The starting design was a nanobody modeled against the protein component of ribonuclease P from Bacteroidota.

Target sequence: MRQFSFPSTEHLKLRNRVDHLFANGDRIKEGPLRVLWIASPWPLKRGVQILFNAPKRHFKLAVRRNRIKRVLREAWRLERGDFPDAEKPILMAVLHQGSDRISLDEARQSLRQVLVCIAEDRAKT

Starting nanobody: QVQLVESGGGLVQAGGSLRLSCAASGFTSRPFMEAWYRQAPGKEREWVAAIYPRFGLIKYADSVKGRFTISRDNAKNTVYLQMNSLKPEDTAVYYCYVLAGSQYWGQGTQVTVSA

Modelled complex:
Amino acid sequence: MRQFSFPSTEHLKLRNRVDHLFANGDRIKEGPLRVLWIASPWPLKRGVQILFNAPKRHFKLAVRRNRIKRVLREAWRLERGDFPDAEKPILMAVLHQGSDRISLDEARQSLRQVLVCIAEDRAKT
Amino acid sequence: QVQLVESGGGLVQAGGSLRLSCAASGFTSRPFMEAWYRQAPGKEREWVAAIYPRFGLIKYADSVKGRFTISRDNAKNTVYLQMNSLKPEDTAVYYCYVLAGSQYWGQGTQVTVSA
């Protein structure tokens, strides 16, 4: 089976890229998730760079934030598939904005809808 | 080499039916999204219907719900659009679209619905 991986090349971590995304990104809300995304002005080998976060405003304990981030990363790993488009790469941030724990199944369902929204928007161009 | 070939367009009277086909070849990955778009003269291209094979999800534009059905045949790697109860406003060039790693568009097939 081709792997459900989250390689380091997909990690969004360069400060200038994060700043660009948060300043200019389009917003999607699906369930407890708020997602920012934008066409990347930089080439990306695997078509995407993505980060995951659970803000301190909603989750005071670091252990809870880390657990949420692990669930979101696992959901991405499982739903990512061959999500397109190396020719039109994107930057993404997935933020858990709800006050409750999120299950893997809930995260996967929300991410599927996010990916659908992005794909539909990209097809307009 | 990836290719998308539409067929099944033509001239039909209002109230009639047509079935469009999009035969796909040369893909190396499972499609994330397969869709039909249409463009009427003097208008922007608009989305009609989509299937997301990985998610088992199907969506339709409001203007075609209940009249059009998108489907796929895995063995033939072909996507269909069954169009029933056709109206003159359905007149357009219909384009097959596949998102599978990259975006791919077909050449288009003309559908003309006469009053």

Residues are numbered sequentially along each chain, without an antibody numbering scheme. All structures and binding effects described here were computed, and none was tested experimentally.

The nanobody lay mainly against a target helix. In CDR1, its Phe32 packed against target Phe83, Leu115 and Ala119, and Met33 against Ala119 and Glu120. From CDR2, Tyr52 and Phe55 covered target Val116, with Phe55 also reaching Arg112. Binder Tyr52 and Lys59 held target Glu120 by a hydrogen bond and a salt bridge, respectively, while Arg54 hydrogen-bonded to the backbone of target Leu78. Farther along the helix, binder Leu99 of CDR3 met Ala119, and Tyr37 and Tyr97 met Ala123. This design was the first baseline, the best design so far against which a step was judged.

## Step 1: Met33Glu and Phe55Tyr

The variant carrying Met33Glu and Phe55Tyr was predicted to bind far less strongly than the baseline. It had no reliable pose from which to read contacts. Binder Met33 had rested against target Ala119 and Glu120, so a glutamate there might have been repelled by Glu120, but this step alone could not separate the two changes. Neither was kept.

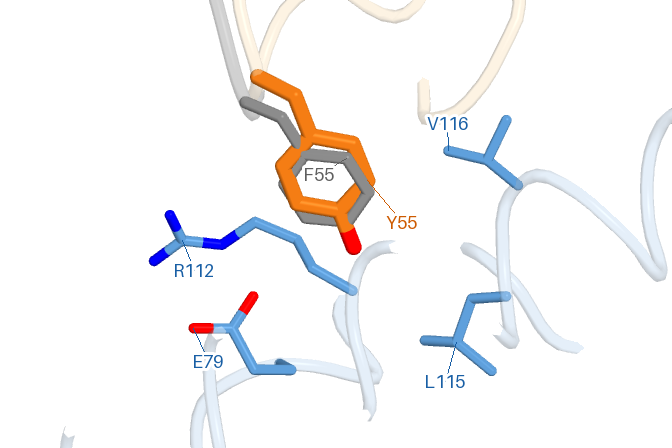
Phe55Tyr near target Glu79, Arg112, Leu115 and Val116, with the old side chain gray, the new one orange and target residues blue. Throughout, dashed lines are the polar contacts of just the one model drawn; the description keeps to bonds found in a majority of the models.

## Step 2: Phe55Tyr

Phe55Tyr alone gave a likely tighter binder in the model. The CDR2 ring still packed against target Arg112 and Val116, and the tyrosine added a hydrogen bond to the backbone of Glu79. Its hydroxyl apparently supplied a polar contact without sacrificing packing. This variant became the baseline, and it pointed to Met33Glu as the problem in step 1.

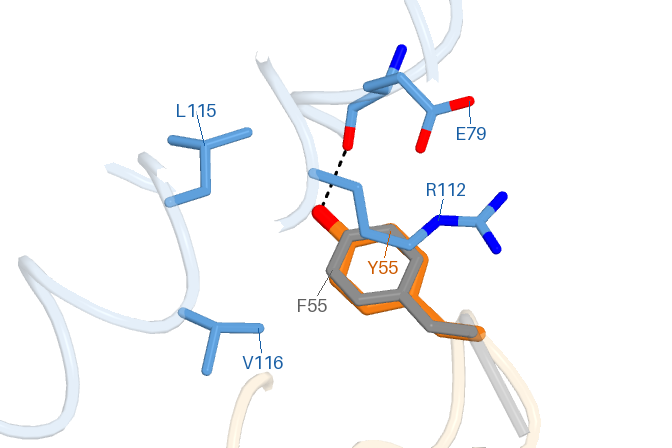
Phe55Tyr with target Glu79, Arg112, Leu115 and Val116.

## Step 3: Tyr52Gly and Gly101Ser

As a result of Tyr52Gly and Gly101Ser, predicted affinity fell sharply, and the model could not settle on a pose. Binder Tyr52 had packed against target Val116 and hydrogen-bonded to Glu120, whereas Gly101 in CDR3 had only grazed Asp85 and Arg122. Losing the tyrosine was the more obvious suspect, although the pairing left that unproven. Both changes were dropped.

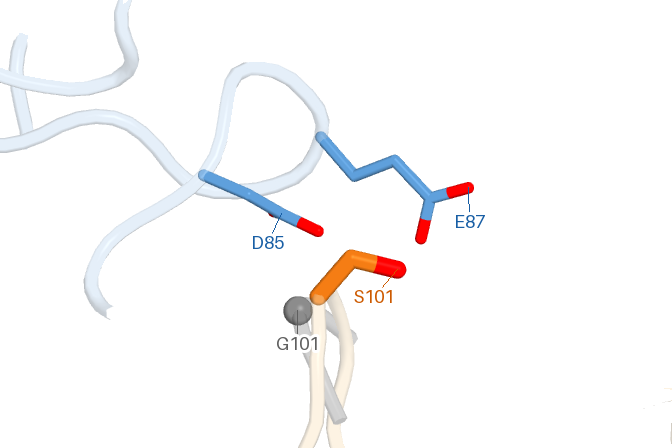
Gly101Ser near target Asp85 and Glu87, with the variant laid onto the earlier design's pose.

## Step 4: Phe32Ser

After Phe32Ser, modeled binding moved steeply downward, with no dependable pose. The binder's phenyl ring had spanned target Phe83 in a loop and Leu115 and Ala119 in the helix. A small, polar serine probably could not cover this hydrophobic patch. Phe32 stayed.

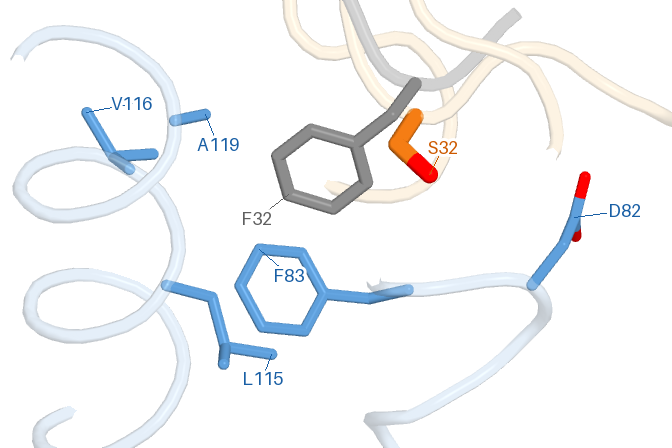
Phe32Ser with target Asp82, Phe83, Leu115, Val116 and Ala119.

## Step 5: Tyr97Phe

The Tyr97Phe variant was predicted to bind less strongly than the baseline and was set aside. Either ring packed against target Ala123, so the local contacts did not explain the decline. Elsewhere, binder Leu99 lost its packing on target Phe83, while Ser29 and Gln103 gained hydrogen bonds to Asp82 and Lys88. The hydroxyl may have helped position CDR3.

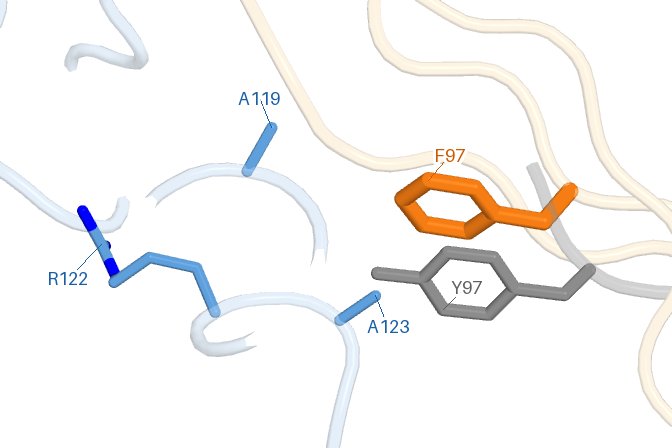
Tyr97Phe with target Ala119, Arg122 and Ala123.

## Step 6: Tyr97Asp

Tyr97Asp produced what was likely a much looser binder and was not kept. Where the tyrosine had packed against target Ala123, the short aspartate hardly reached it. Removing the ring and placing a charge beside a nonpolar residue may both have cost something. New hydrogen bonds from binder Gln103 to target Asp85 and Lys88 did not compensate.

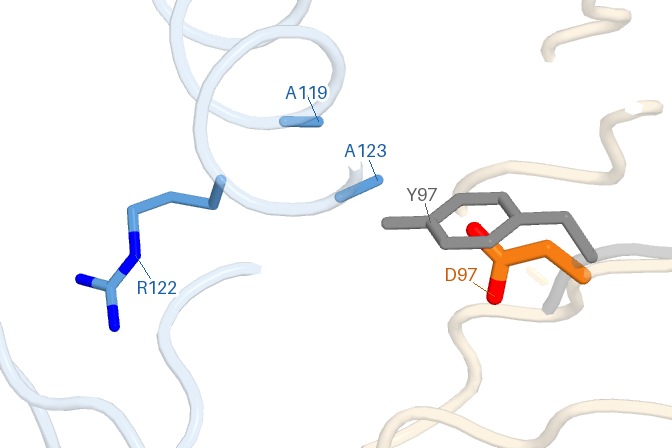
Tyr97Asp with target Ala119, Arg122 and Ala123.

## Step 7: Arg54Lys

With Arg54Lys, predicted affinity was essentially neither gained nor lost. The binder's arginine had hydrogen-bonded to the backbones of target Leu78 and Glu79 and packed against Gly81. Lysine kept the positive charge but only packed against Glu79, suggesting that those hydrogen bonds added little net benefit. The baseline retained Arg54.

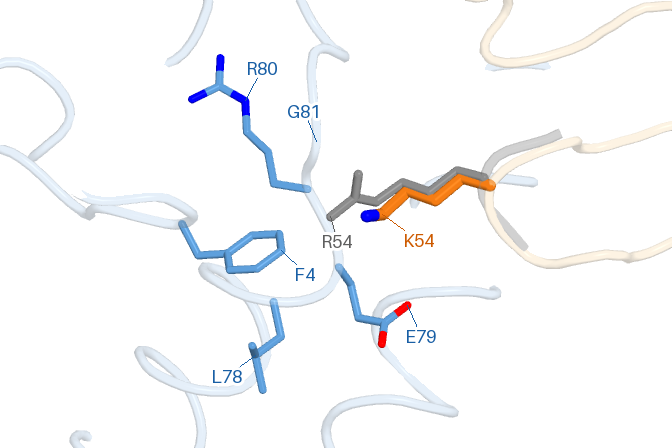
Arg54Lys with target Phe4, Leu78, Glu79, Arg80 and Gly81.

## Step 8: Leu57Gly

Leu57Gly sent modeled binding far downward and left no trustworthy pose. This CDR2 leucine had only brushed target Val116, too little contact to explain such a loss. It may have supported neighboring binder side chains, or glycine may have made the loop too flexible. Leu57 stayed.

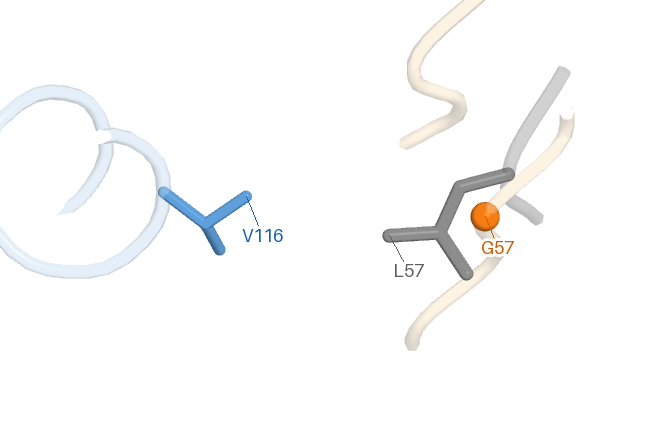
Leu57Gly beside target Val116.

## Step 9: Arg54His and Tyr104Phe

The variant with Arg54His and Tyr104Phe was predicted to bind about as strongly as the baseline. Binder His54 kept the hydrogen bond to the backbone of target Leu78 and packed against Glu79, but lacked arginine's bond to Glu79 and its contact with Gly81. Position 104 in CDR3 made no lasting target contact with either ring. The result fitted a tolerant position 54, and neither change was carried forward.

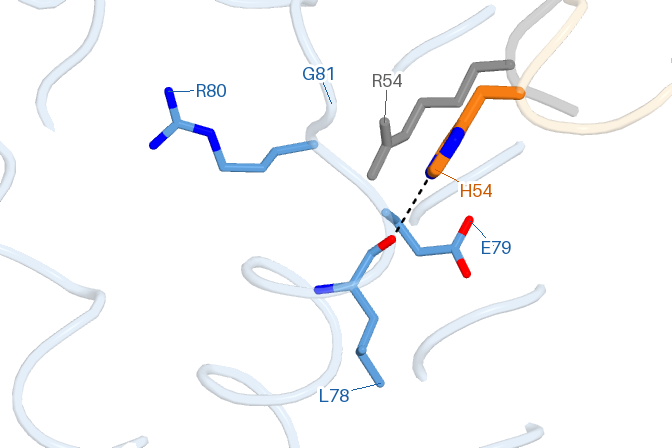
Arg54His with target Leu78, Glu79, Arg80 and Gly81.

## Step 10: Leu99Val

Leu99Val gave a likely looser binder in the model. The binder's leucine had touched both target Phe83 and Ala119, but the shorter valine reached only Phe83. Binder Tyr55 also lost its hydrogen bond to the Glu79 backbone. Reach seemed to matter at position 99, and the change was dropped.

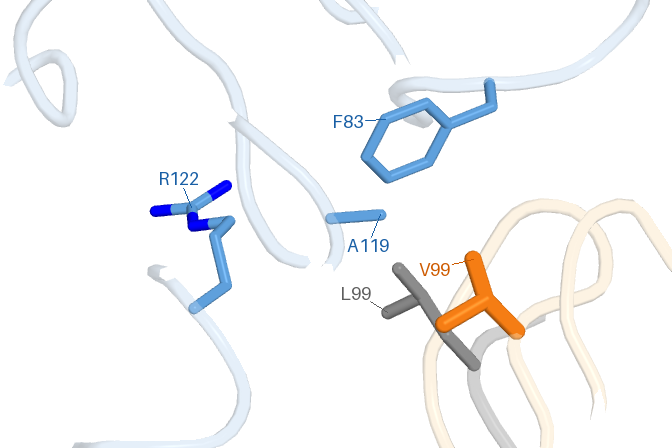
Leu99Val with target Phe83, Ala119 and Arg122.

## Step 11: Leu99Lys and Ala100Ser

As a result of Leu99Lys and Ala100Ser, the design gained predicted affinity. Binder Lys99 preserved the packing on target Phe83 and Ala119 and added a hydrogen bond to the Phe83 backbone. Lysine can do both because its long hydrocarbon chain ends in an amino group. Ser100 hydrogen-bonded to target Asp82, where alanine had made no consistent contact, and the backbone of binder Phe32 also bonded to Asp82. The credit could not yet be divided, and both changes entered the baseline.

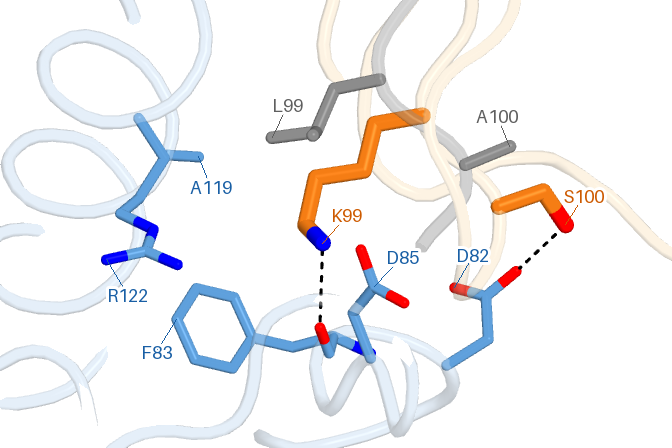
Leu99Lys and Ala100Ser with target Asp82, Phe83, Asp85, Ala119 and Arg122.

## Step 12: Tyr97Ser

After Tyr97Ser, modeled binding moved downward. The binder's packing against target Ala123 disappeared, and serine found no stable replacement. Since phenylalanine and aspartate had also fared worse, this position appeared to favor the whole tyrosine, ring and hydroxyl together. Tyr97 stayed.

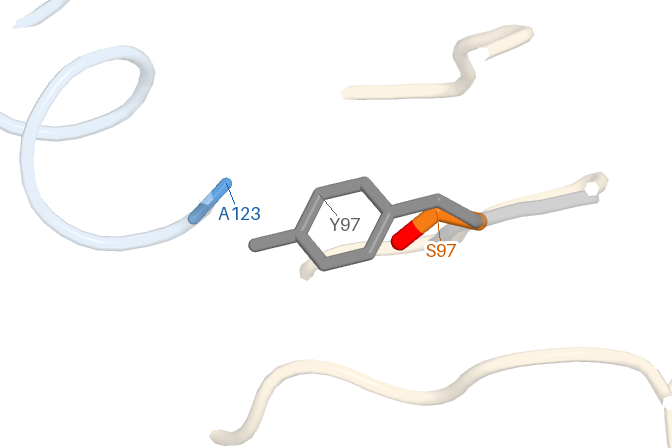
Tyr97Ser beside target Ala123.

## Step 13: Lys99Leu

The Lys99Leu variant, which retained Ser100, was predicted to bind less strongly than the baseline. The restored leucine packed against target Asp85 instead of Phe83 and Ala119, and the hydrogen bond to the Phe83 backbone was gone. This reversal isolated a contribution from binder Lys99, plausibly through anchoring CDR3 to the target loop. The lysine was kept.

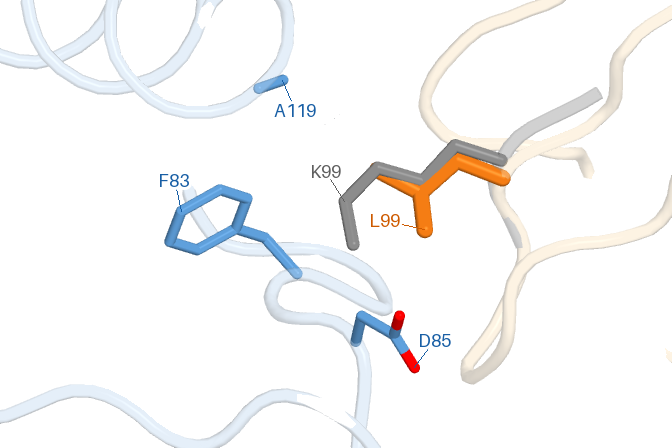
Lys99Leu with target Phe83, Asp85 and Ala119.

## Step 14: Ser100Tyr

Ser100Tyr left the binder likely on par with the baseline in the model. Tyrosine only skimmed target Asp82, giving up serine's hydrogen bond. Binder Phe32, Arg54 and Tyr55 each lost a hydrogen bond too, while Ser102 gained one to target Asp85 and Phe32 gained packing on Val116. The serine's bond therefore seemed dispensable, though Ser100 remained in the baseline.

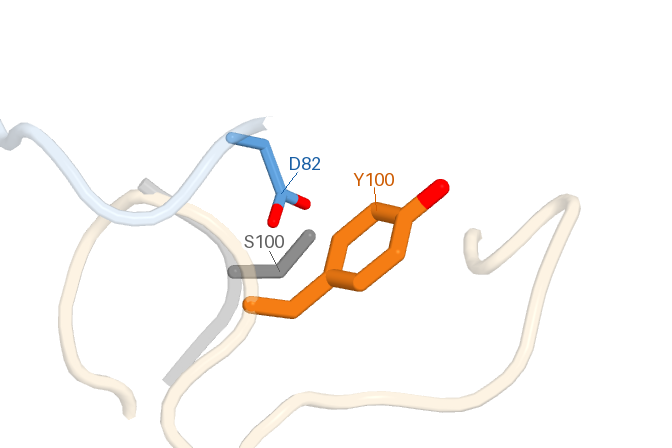
Ser100Tyr beside target Asp82.

## Step 15: Tyr52Ala

With Tyr52Ala, predicted affinity was lost. The binder's tyrosine had packed against target Val116 and Glu120 and hydrogen-bonded to Glu120, whereas alanine made only a glancing contact with Val116. Binder Phe32, Met33 and Tyr37 picked up contacts with those two target residues, but apparently could not replace the tyrosine. The change was dropped.

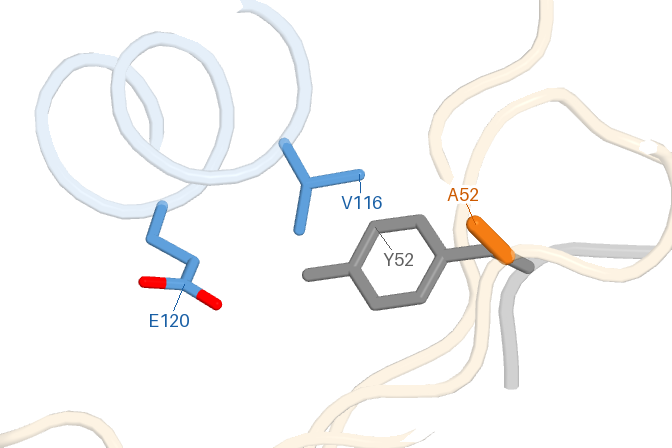
Tyr52Ala with target Val116 and Glu120.

## Step 16: Tyr52Val

Tyr52Val moved modeled binding sharply downward and was not kept. Valine still packed against target Val116 but lost both contacts with Glu120, suggesting that hydrophobic contact alone was insufficient here. The contacts did not explain why the loss was larger than with alanine. Valine's branching near the backbone may have suited CDR2 poorly.

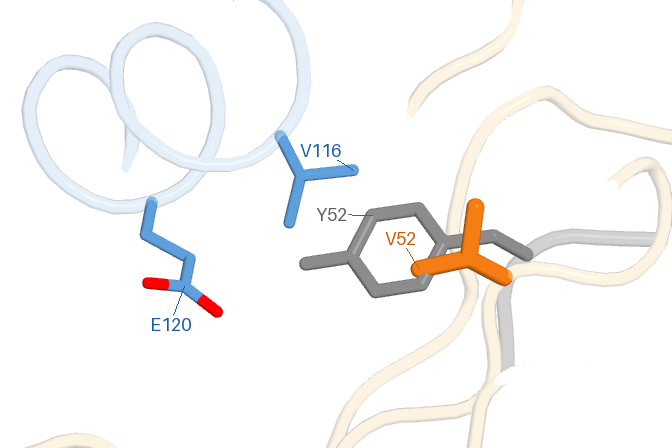
Tyr52Val with target Val116 and Glu120.

## Step 17: Ser102Lys

The Ser102Lys variant was predicted to bind about as strongly as the baseline. In CDR3, serine had scarcely touched target Asp85 and Glu87, while lysine packed against both and formed a salt bridge with Glu87. Other contacts were traded: binder Arg54 gained a salt bridge to target Asp82, but Phe32, Arg54 and Tyr55 lost hydrogen bonds. Gains and losses may have canceled, and Ser102 stayed.

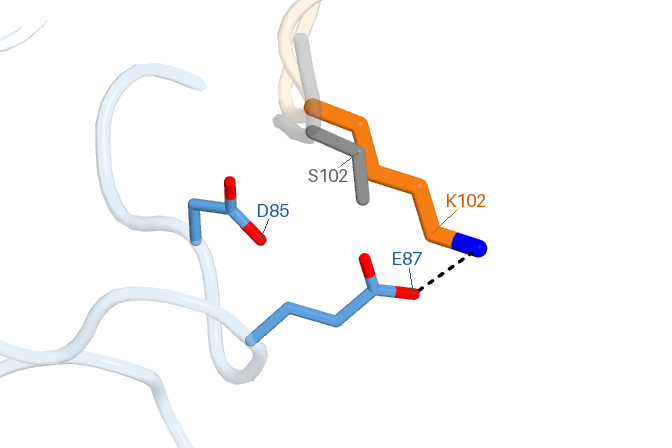
Ser102Lys with target Asp85 and Glu87.

## Step 18: Met33Arg

Met33Arg gave a likely tighter binder in the model and was kept. In the baseline, this CDR1 methionine had only lightly touched target Ala119 and Glu120, whereas arginine packed against Glu120. Binder Ser29 gained a hydrogen bond to target Asp82 as Phe32 lost one, and Tyr52 and Lys99 lost their packing on Glu120 and Ala119, respectively. No salt bridge from Arg33 appeared, but general attraction to Glu120 would fit both this result and the glutamate variant in step 1.

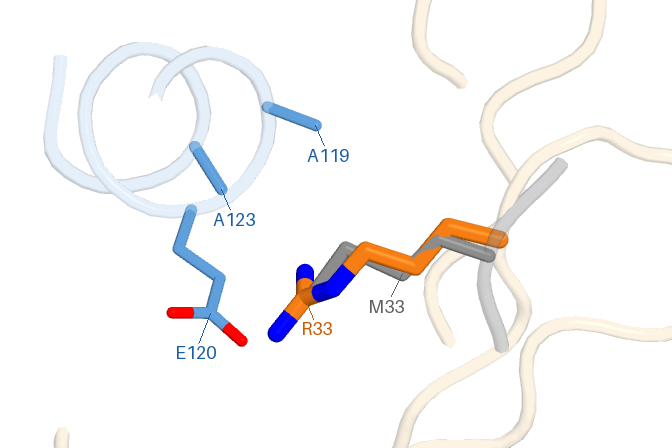
Met33Arg with target Ala119, Glu120 and Ala123.

## The final design and the target's preferences

The best design overall carried Met33Arg, Phe55Tyr, Leu99Lys and Ala100Ser. It had a confidently modeled interface and was predicted to bind far more strongly than the starting nanobody.

Final sequence: QVQLVESGGGLVQAGGSLRLSCAASGFTSRPFREAWYRQAPGKEREWVAAIYPRYGLIKYADSVKGRFTISRDNAKNTVYLQMNSLKPEDTAVYYCYVKSGSQYWGQGTQVTVSA

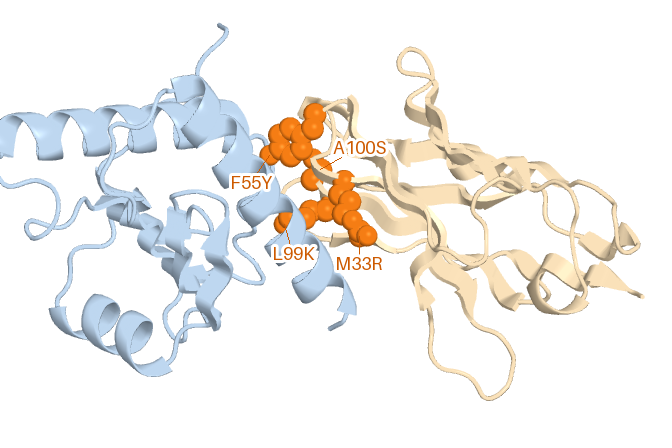
The whole final complex, with the target pale blue, the binder pale orange and side chains that differ from the start as orange spheres.

The predictions favored aromatic cover for the target's nonpolar surface: binder Phe32 over Phe83, Leu115 and Ala119, Tyr52 and Tyr55 over Val116, and Tyr97 against Ala123. Tyrosine suited positions 52 and 55, where it could also hydrogen-bond to Glu120 and the Glu79 backbone. Binder Leu57 was worth preserving despite its modest contact.

Around that core, the predictions favored long, positively charged side chains. Binder Arg33 joined Lys59, which was never varied, at target Glu120, and Lys99 both packed against Phe83 and bonded to its backbone. Binder positions 54, 100 and 102 tolerated the alternatives tried, and an added salt bridge from position 102 brought no net predicted gain.

The predictions argued against acidic residues at binder positions 33 and 97, against shrinking Phe32, Tyr52, Leu57 or Tyr97, and against replacing the lysine at position 99 with a shorter, purely nonpolar side chain.